The surface this nanobody covers is a patch of helices and adjoining loops on ArsD, a bacterial metallochaperone that delivers arsenite to an efflux transporter.

Target sequence: MKTIEIFDPSLCCSTGVCGPSVDTDLMRIASSLDKLKKQGAIILRHNLNTEPQAYIDHPLVNEQLTKFGVDILPITVVDGEIVLTKKYPTDAQLENWTGLTI

Starting nanobody: EVQLVESGGGLVQPGGSLRLSCTASGMISDIFIMGWYRQAPGNQRELAATINYDDIIDYADSVKGRFTISRDKNTVYLQMNSLKPEDTAVYYCHLVIFGRGIPLTGYWGQGTQVTVSS

Here is the predicted structure of the unmutated complex.
């Protein structure tokens, strides 16, 4: 079973959602990750506004931020390797990485 | 060199109040996030509250409505009201300095013990 970490951009100051547009992809990813966690997947999620230290402490994520700025976010890390930048994973990608069904 | 000086911890009865303070010296940037994390025995360190340079605040659900974070320049305060035994932990002041929109360096205080017990 692989470990998945998602490094979000700054989403919102207090609720995690505060943009002018509806972000159904954020709702989808939150639901999909919750379903996988309930099946035993190891999933961590970080928000730049509340957990900036995690972005400093991860050498690969920190390198990407230093090189490309915050527009590289979100970043998905699977078993310590960056597998996706600028997008949230699809359900198919999540199923492939975990071997589980959403 | 950035240093964080914490104070205000102690022993208090359930329902009591404490106020923590933390002063950051030697800061290089006006763009930062300060906050308080806490760690109870046997647990991982967890966020309690954050405040940024623009006074945007976030609280953990477990403390919302009871704790108030505030800031005066490089000093951050945590007013803890209606304390419960589960608030017992070492509280750490935390600072992250940003540059060019990204987090550059993080700093931790030495920690201050808060004990809520009858």
């Amino acid at each position: 079973m692989k470990t998945i970490e998602i490094f979000d951009p700054s989403l919102c100051c207090s609720t995690g959602v505060c943009g002018p547009s509806v972000d159904t992809d954020l709702m989808r990813i939150a639901s999909s990750l919750d379903k996988l966690k309930k099946q035993g997947a190891i999933i961590l999620r970080h928000n730049l506004n509340t957990e900036p230290q995690a972005y400093i402490d991860h050498p690969l994520v920190n390198e990407q931020l230093t090189k490309f700025g915050v527009d590289i976010l979100p970043i998905t890390v699977v078993d310590g390797e960056i597998v996706l930048t600028k997008k949230y994973p699809t359900d198919a990608q999540l199923e492939n990485w975990t071997g589980l069904t959403i | 060199e950035v240093q964080l000086v914490e104070s205000g911890g102690g022993l208090v009865q359930p329902g009591g109040s404490l106020r923590l303070s933390c002063t950051a010296s030697g800061m290089i940037s006006d763009i930062f996030i300060m906050g308080w994390y806490r760690q109870a025995p046997g647990n991982q360190r967890e966020l309690a509250a954050t405040i940024n340079y623009d006074d945007i605040i976030d609280y953990a659900d477990s403390v919302k409505g009871r704790f108030t974070i505030s800031r005066d320049k490089n000093t951050v305060y945590l007013q803890m009201n209606s304390l419960k035994p589960e608030d017992t932990a070492v509280y750490y002041c935390h600072l992250v300095i940003f540059g060019r929109g990204i987090p550059l360096t993080g700093y931790w205080g030495q920690g201050t013990q808060v004990t809520v017990s009858s």

All structures and outcomes here come from computation, not from measurement. Residues are numbered sequentially along each chain, not by an antibody scheme. Replacements are always in the binder, and each mutant is compared with the parent sequence, meaning the best design so far.

Q: Binder T50, in CDR2, grazes target N49 and T50. What is the verdict on T50→S: is predicted binding tighter, looser or the same?

A: About the same, so the parent sequence stands. Serine still grazes target T50, and threonine's methyl group seems to contribute little.

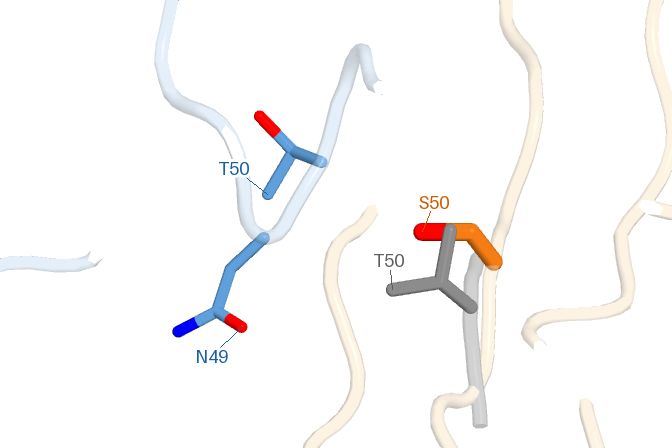
T50→S beside target N49 and T50, with the old side chain gray, the new one orange and target residues blue. The close-ups each come from a single predicted structure, whose polar contacts are dashed; the text counts only contacts that most of the models share.

Q: Binder Y107, in CDR3, has no lasting contact with the target. Does Y107→D help predicted binding, hurt it or prove neutral?

A: It is neutral and is not kept. Aspartate only brushes target Q53, which suggests a peripheral position.

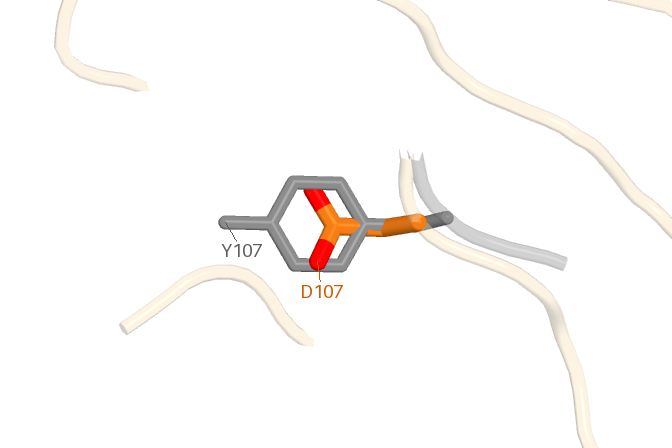
Y107→D, with no target residue near enough to draw.

Q: Next door, binder G106 lightly touches target Q53 and I56. Does G106→D retain less predicted affinity than the parent sequence?

A: No, it is predicted to hold far more, and it becomes the parent sequence. Aspartate rests against target I56, and the pose shifts. Binder I33 gains target L48, while binder I56 meets target S10 and hydrogen-bonds through its backbone to target N49. Binder H94 loses its hydrogen bond to target Q53, and binder F98 and I102 leave target P52 and L65, respectively. Replacing flexible glycine may settle CDR3 into a better arrangement, though the role of the charge is unclear.

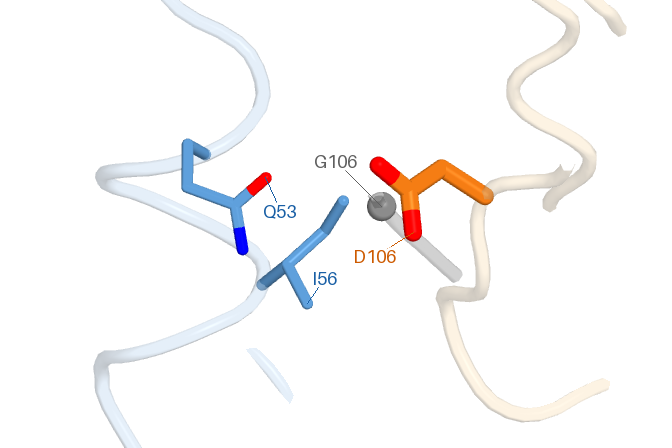
G106→D with target Q53 and I56.

Q: Binder D58, in CDR2, hydrogen-bonds to target N49 and lies against target T50. Does D58→A leave predicted binding intact?

A: Yes, essentially untouched, and the parent sequence stays. Alanine just skims target T50, so the lost hydrogen bond appears dispensable.

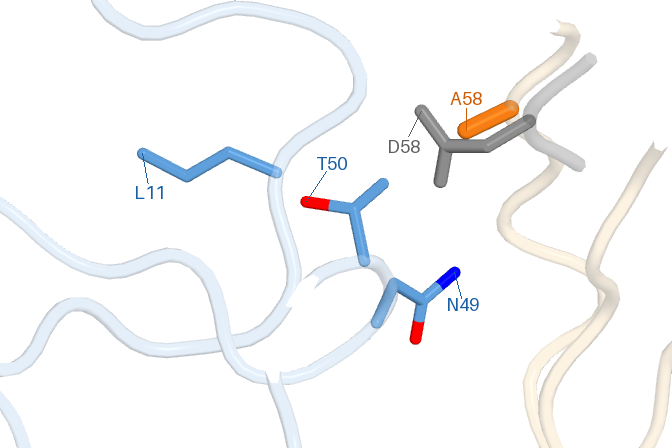
D58→A with target L11, N49 and T50.

Q: In CDR3, binder I102 grazes target T66. Binder L104 nestles against target Y55, I56 and L65, its backbone hydrogen-bonded to target N62. Is predicted binding up, down or flat after I102→Y with L104→Y?

A: Far down, and no reliable pose emerges. The rings may be too bulky, but neither can be blamed alone.

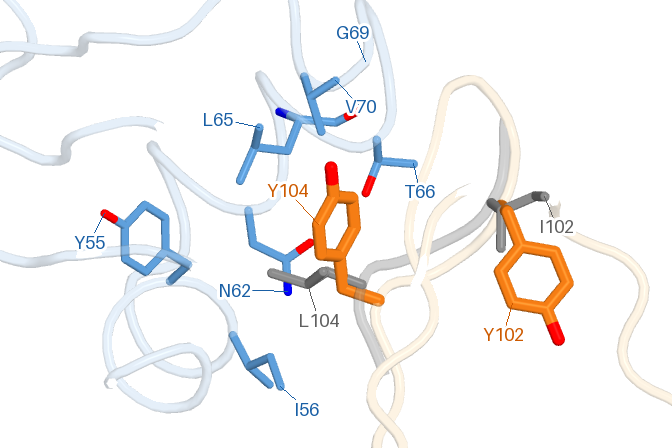
I102→Y and L104→Y with target Y55, I56, N62, L65 and T66.

Q: Binder F98, in CDR3, leans on target L48 and V70. Would F98→H be worth keeping, paired with L104→Y at that same hydrophobic patch?

A: No, predicted binding declines. Histidine finds no stable contact. Tyrosine keeps the backbone bond and meets target L65 and T66, but leaves target Y55 and I56. Binder I56 also loses target S10. Poorer hydrophobic packing at either replaced position could be responsible.

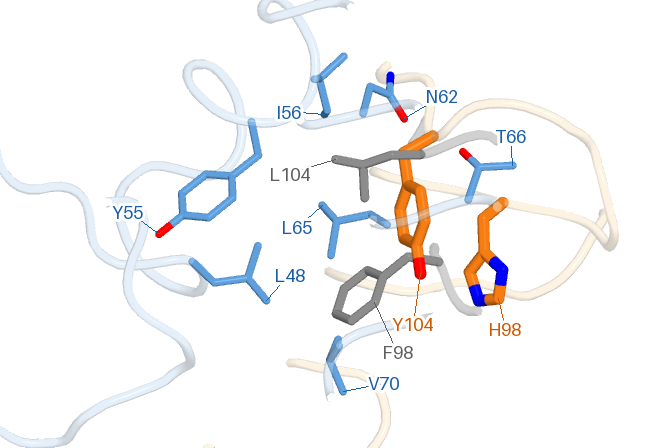
F98→H and L104→Y with target L48, Y55, I56, L65 and V70.

Q: Binder I33, in CDR1, sits against target L48 and N49, and binder N52, in CDR2, also meets target N49. Do I33→A and N52→S make modelled binding tighter, looser or the same?

A: Much looser, with no dependable pose. Shortening both side chains plausibly removes support around target N49.

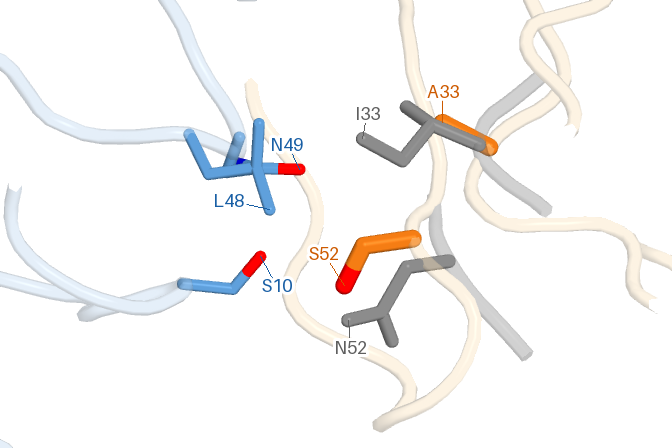
I33→A and N52→S with target S10, L48 and N49.

Q: Return to binder L104, against target Y55, I56 and L65. How does L104→D alone rate: helpful, harmful or neutral?

A: Very harmful to predicted binding, leaving the pose uncertain. A charge is probably costly to bury against these hydrophobic side chains.

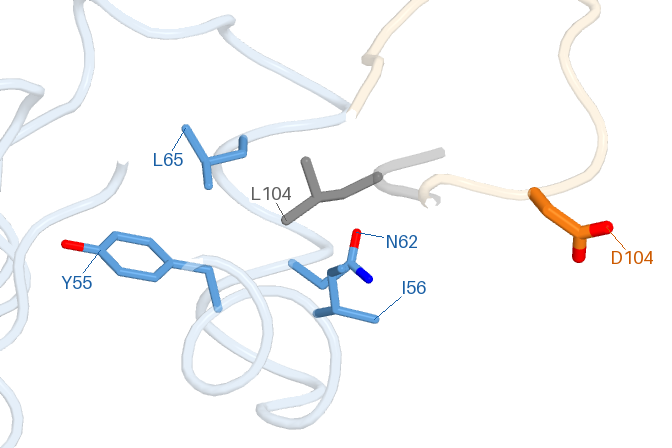
L104→D laid onto the parent sequence's pose, with target Y55, I56, N62 and L65.

Q: Binder T50 now grazes target N49, and binder D106 rests on target I56. Does the mutant with T50→S and D106→A retain less predicted affinity?

A: Yes, far less, and it cannot be placed with confidence. Because T50→S is neutral in the starting design, suspicion falls on losing aspartate, although this pair does not isolate it.

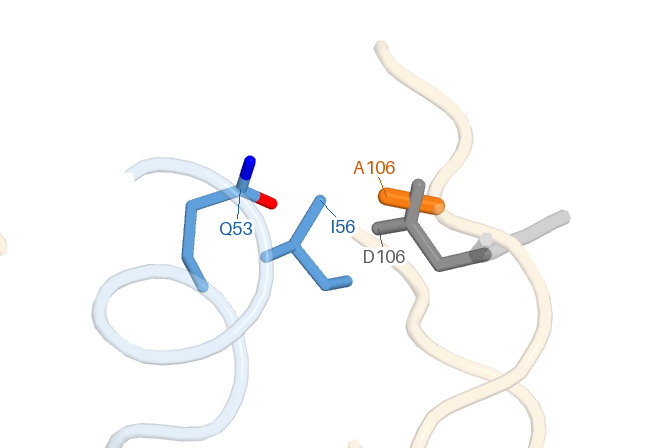
D106→A with target Q53 and I56.

Q: Consider binder I33 again, against target L48 and N49. Does I33→Y leave binding intact?

A: No, it severely impairs predicted binding, and no convincing pose appears. The space may be too tight for an aromatic ring.

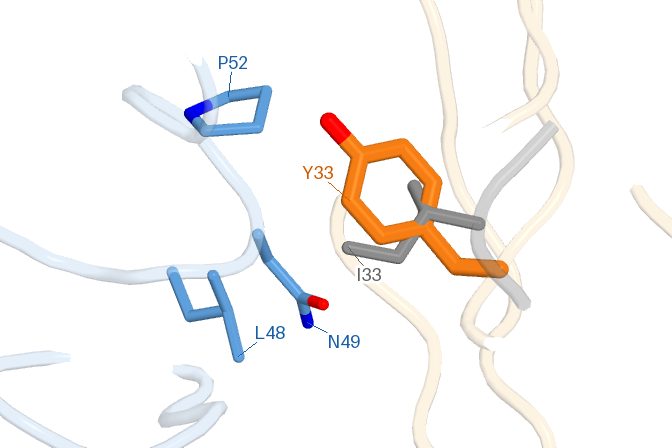
I33→Y with target L48, N49 and P52.

Q: L104→S puts a small polar residue where leucine meets target Y55, I56 and L65. Is computed binding up, down or flat?

A: Down. Serine's backbone hydrogen-bonds to target N62 and T66, while binder I31 gains target V70 and binder F98 gains target L65. These additions apparently cannot repay the loss of leucine's packing.

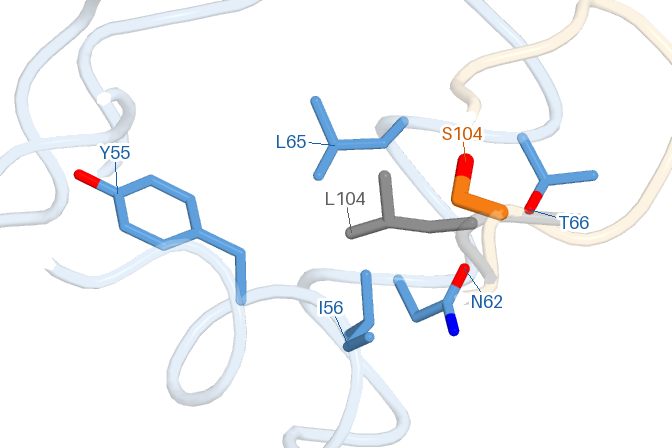
L104→S with target Y55, I56, N62, L65 and T66.

Q: Binder R100, in CDR3, hydrogen-bonds to the backbone of target F68, and binder I33 still meets target L48 and N49. Would I33→P with R100→H be worth adopting?

A: No, predicted binding falls sharply, with no trustworthy pose. Proline may distort the backbone, or histidine may lack arginine's reach.

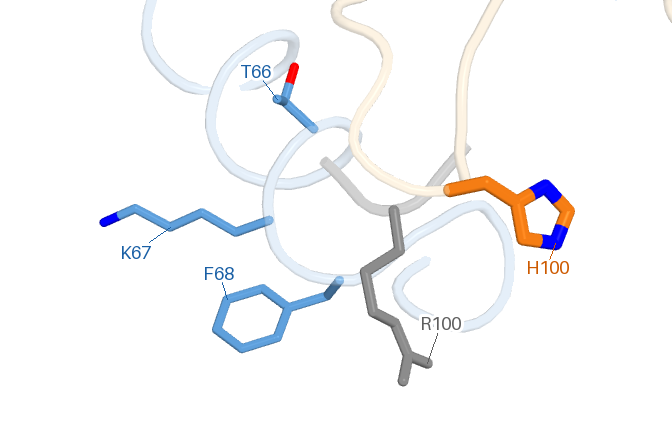
R100→H laid onto the parent sequence's pose, with target T66, K67 and F68.

Q: Binder D55, in CDR2, makes no consistent target contact. What is your verdict on D55→G: tighter, looser or the same?

A: Tighter, by prediction, and this becomes the parent sequence. Glycine makes no lasting contact either, but binder I31 meets target V70, binder T50 hydrogen-bonds to target N49, and the backbone of binder L104 bonds to target T66. The effect looks indirect, perhaps through a more relaxed CDR2 turn.

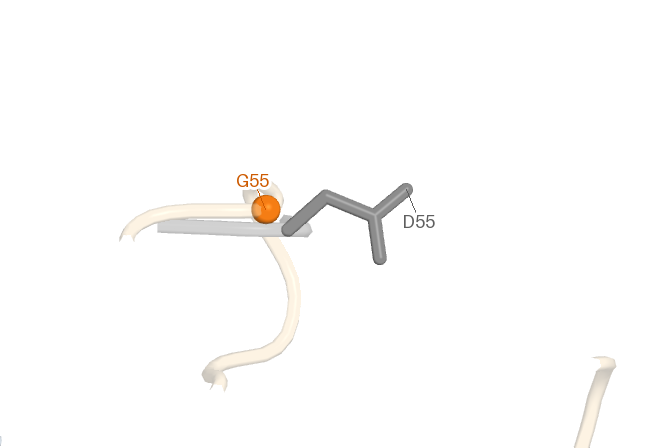
D55→G, with no target residue close enough to show.

Q: Binder Y53, in CDR2, brushes target S10, L48 and V70, and binder R100 now lies against target F68. Is Y53→F with R100→K helpful, harmful or neutral?

A: Harmful to predicted binding. Phenylalanine grazes only target V70, lysine skims target T66, K67 and G69, and binder T50 loses its hydrogen bond to target N49. The missing hydroxyl, the lost contact with target F68, or both may matter.

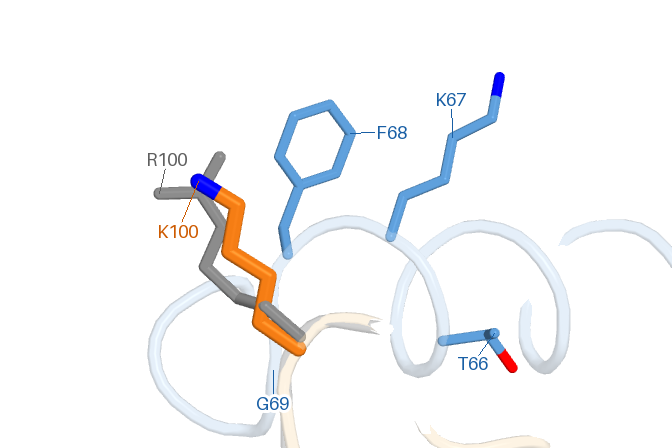
R100→K with target T66, K67, F68 and G69.

Q: R100→Y alone sets a ring where arginine meets target F68. Does this mutant retain less predicted affinity than the parent sequence?

A: Yes, it retains less. Tyrosine lies against target K67 and F68, but binder L104 loses its packing with target N62 and L65. Accommodating the ring may displace the rest of the loop.

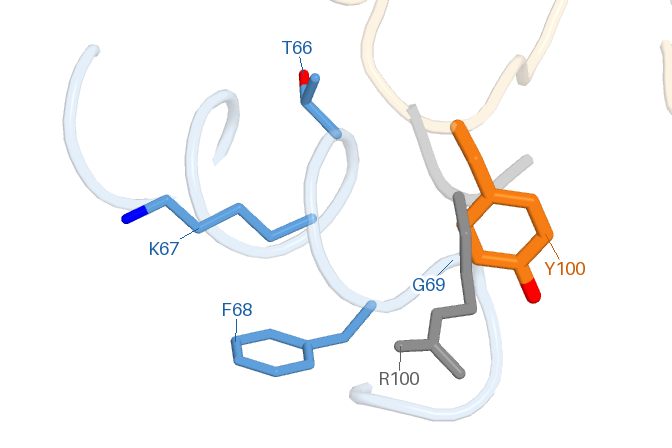
R100→Y with target T66, K67, F68 and G69.

Q: Binder I33 now rests on target L48, and binder F98 on target L48 and V70. Do I33→L and F98→L leave predicted binding intact?

A: Yes, and they improve it, so both are kept. Binder L33 meets target N49 and P52, while binder L98 keeps phenylalanine's partners. Binder R100 regains its hydrogen bond to the backbone of target F68, and binder T50 trades its hydrogen bond with target N49 for packing. A better hydrophobic fit seems likely, with the credit belonging to the pair.

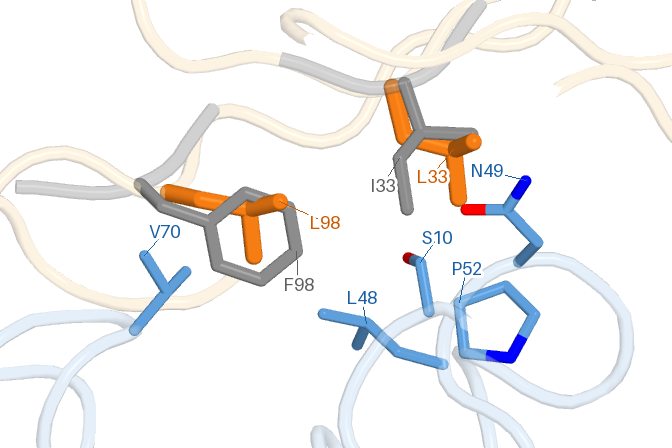
I33→L and F98→L with target S10, L48, N49, P52 and V70.

The best design carries I33→L, D55→G, F98→L and G106→D. It is predicted to bind far better than the start, with a confidently modelled interface.

Final sequence: EVQLVESGGGLVQPGGSLRLSCTASGMISDIFLMGWYRQAPGNQRELAATINYDGIIDYADSVKGRFTISRDKNTVYLQMNSLKPEDTAVYYCHLVILGRGIPLTDYWGQGTQVTVSS

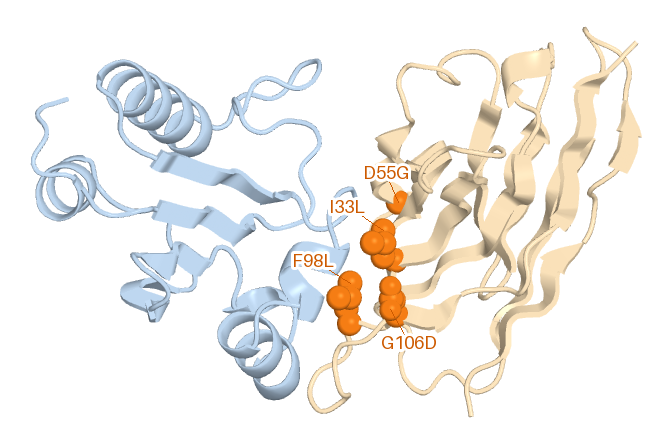
The final complex, with the target pale blue, the binder pale orange and side chains that differ from the start as orange spheres.

So what does ArsD want from a binder? The predictions favor leucine at binder position 104, covering target Y55, I56 and L65 while its backbone bonds to target N62 and T66. They favor medium-sized aliphatic side chains at binder positions 33 and 98, against target L48, N49, P52 and V70, and arginine at binder position 100, reaching target F68. In the binder's loops they also prefer aspartate at 106 and glycine at 55, possibly for the shapes these allow, with CDR2 supplying hydrogen bonds around target N49.

They disfavor aspartate or serine at binder position 104 and tyrosine at 33 or 100. Tyrosine at 104 and alanine or proline at 33 also look risky, although each is seen only alongside another replacement.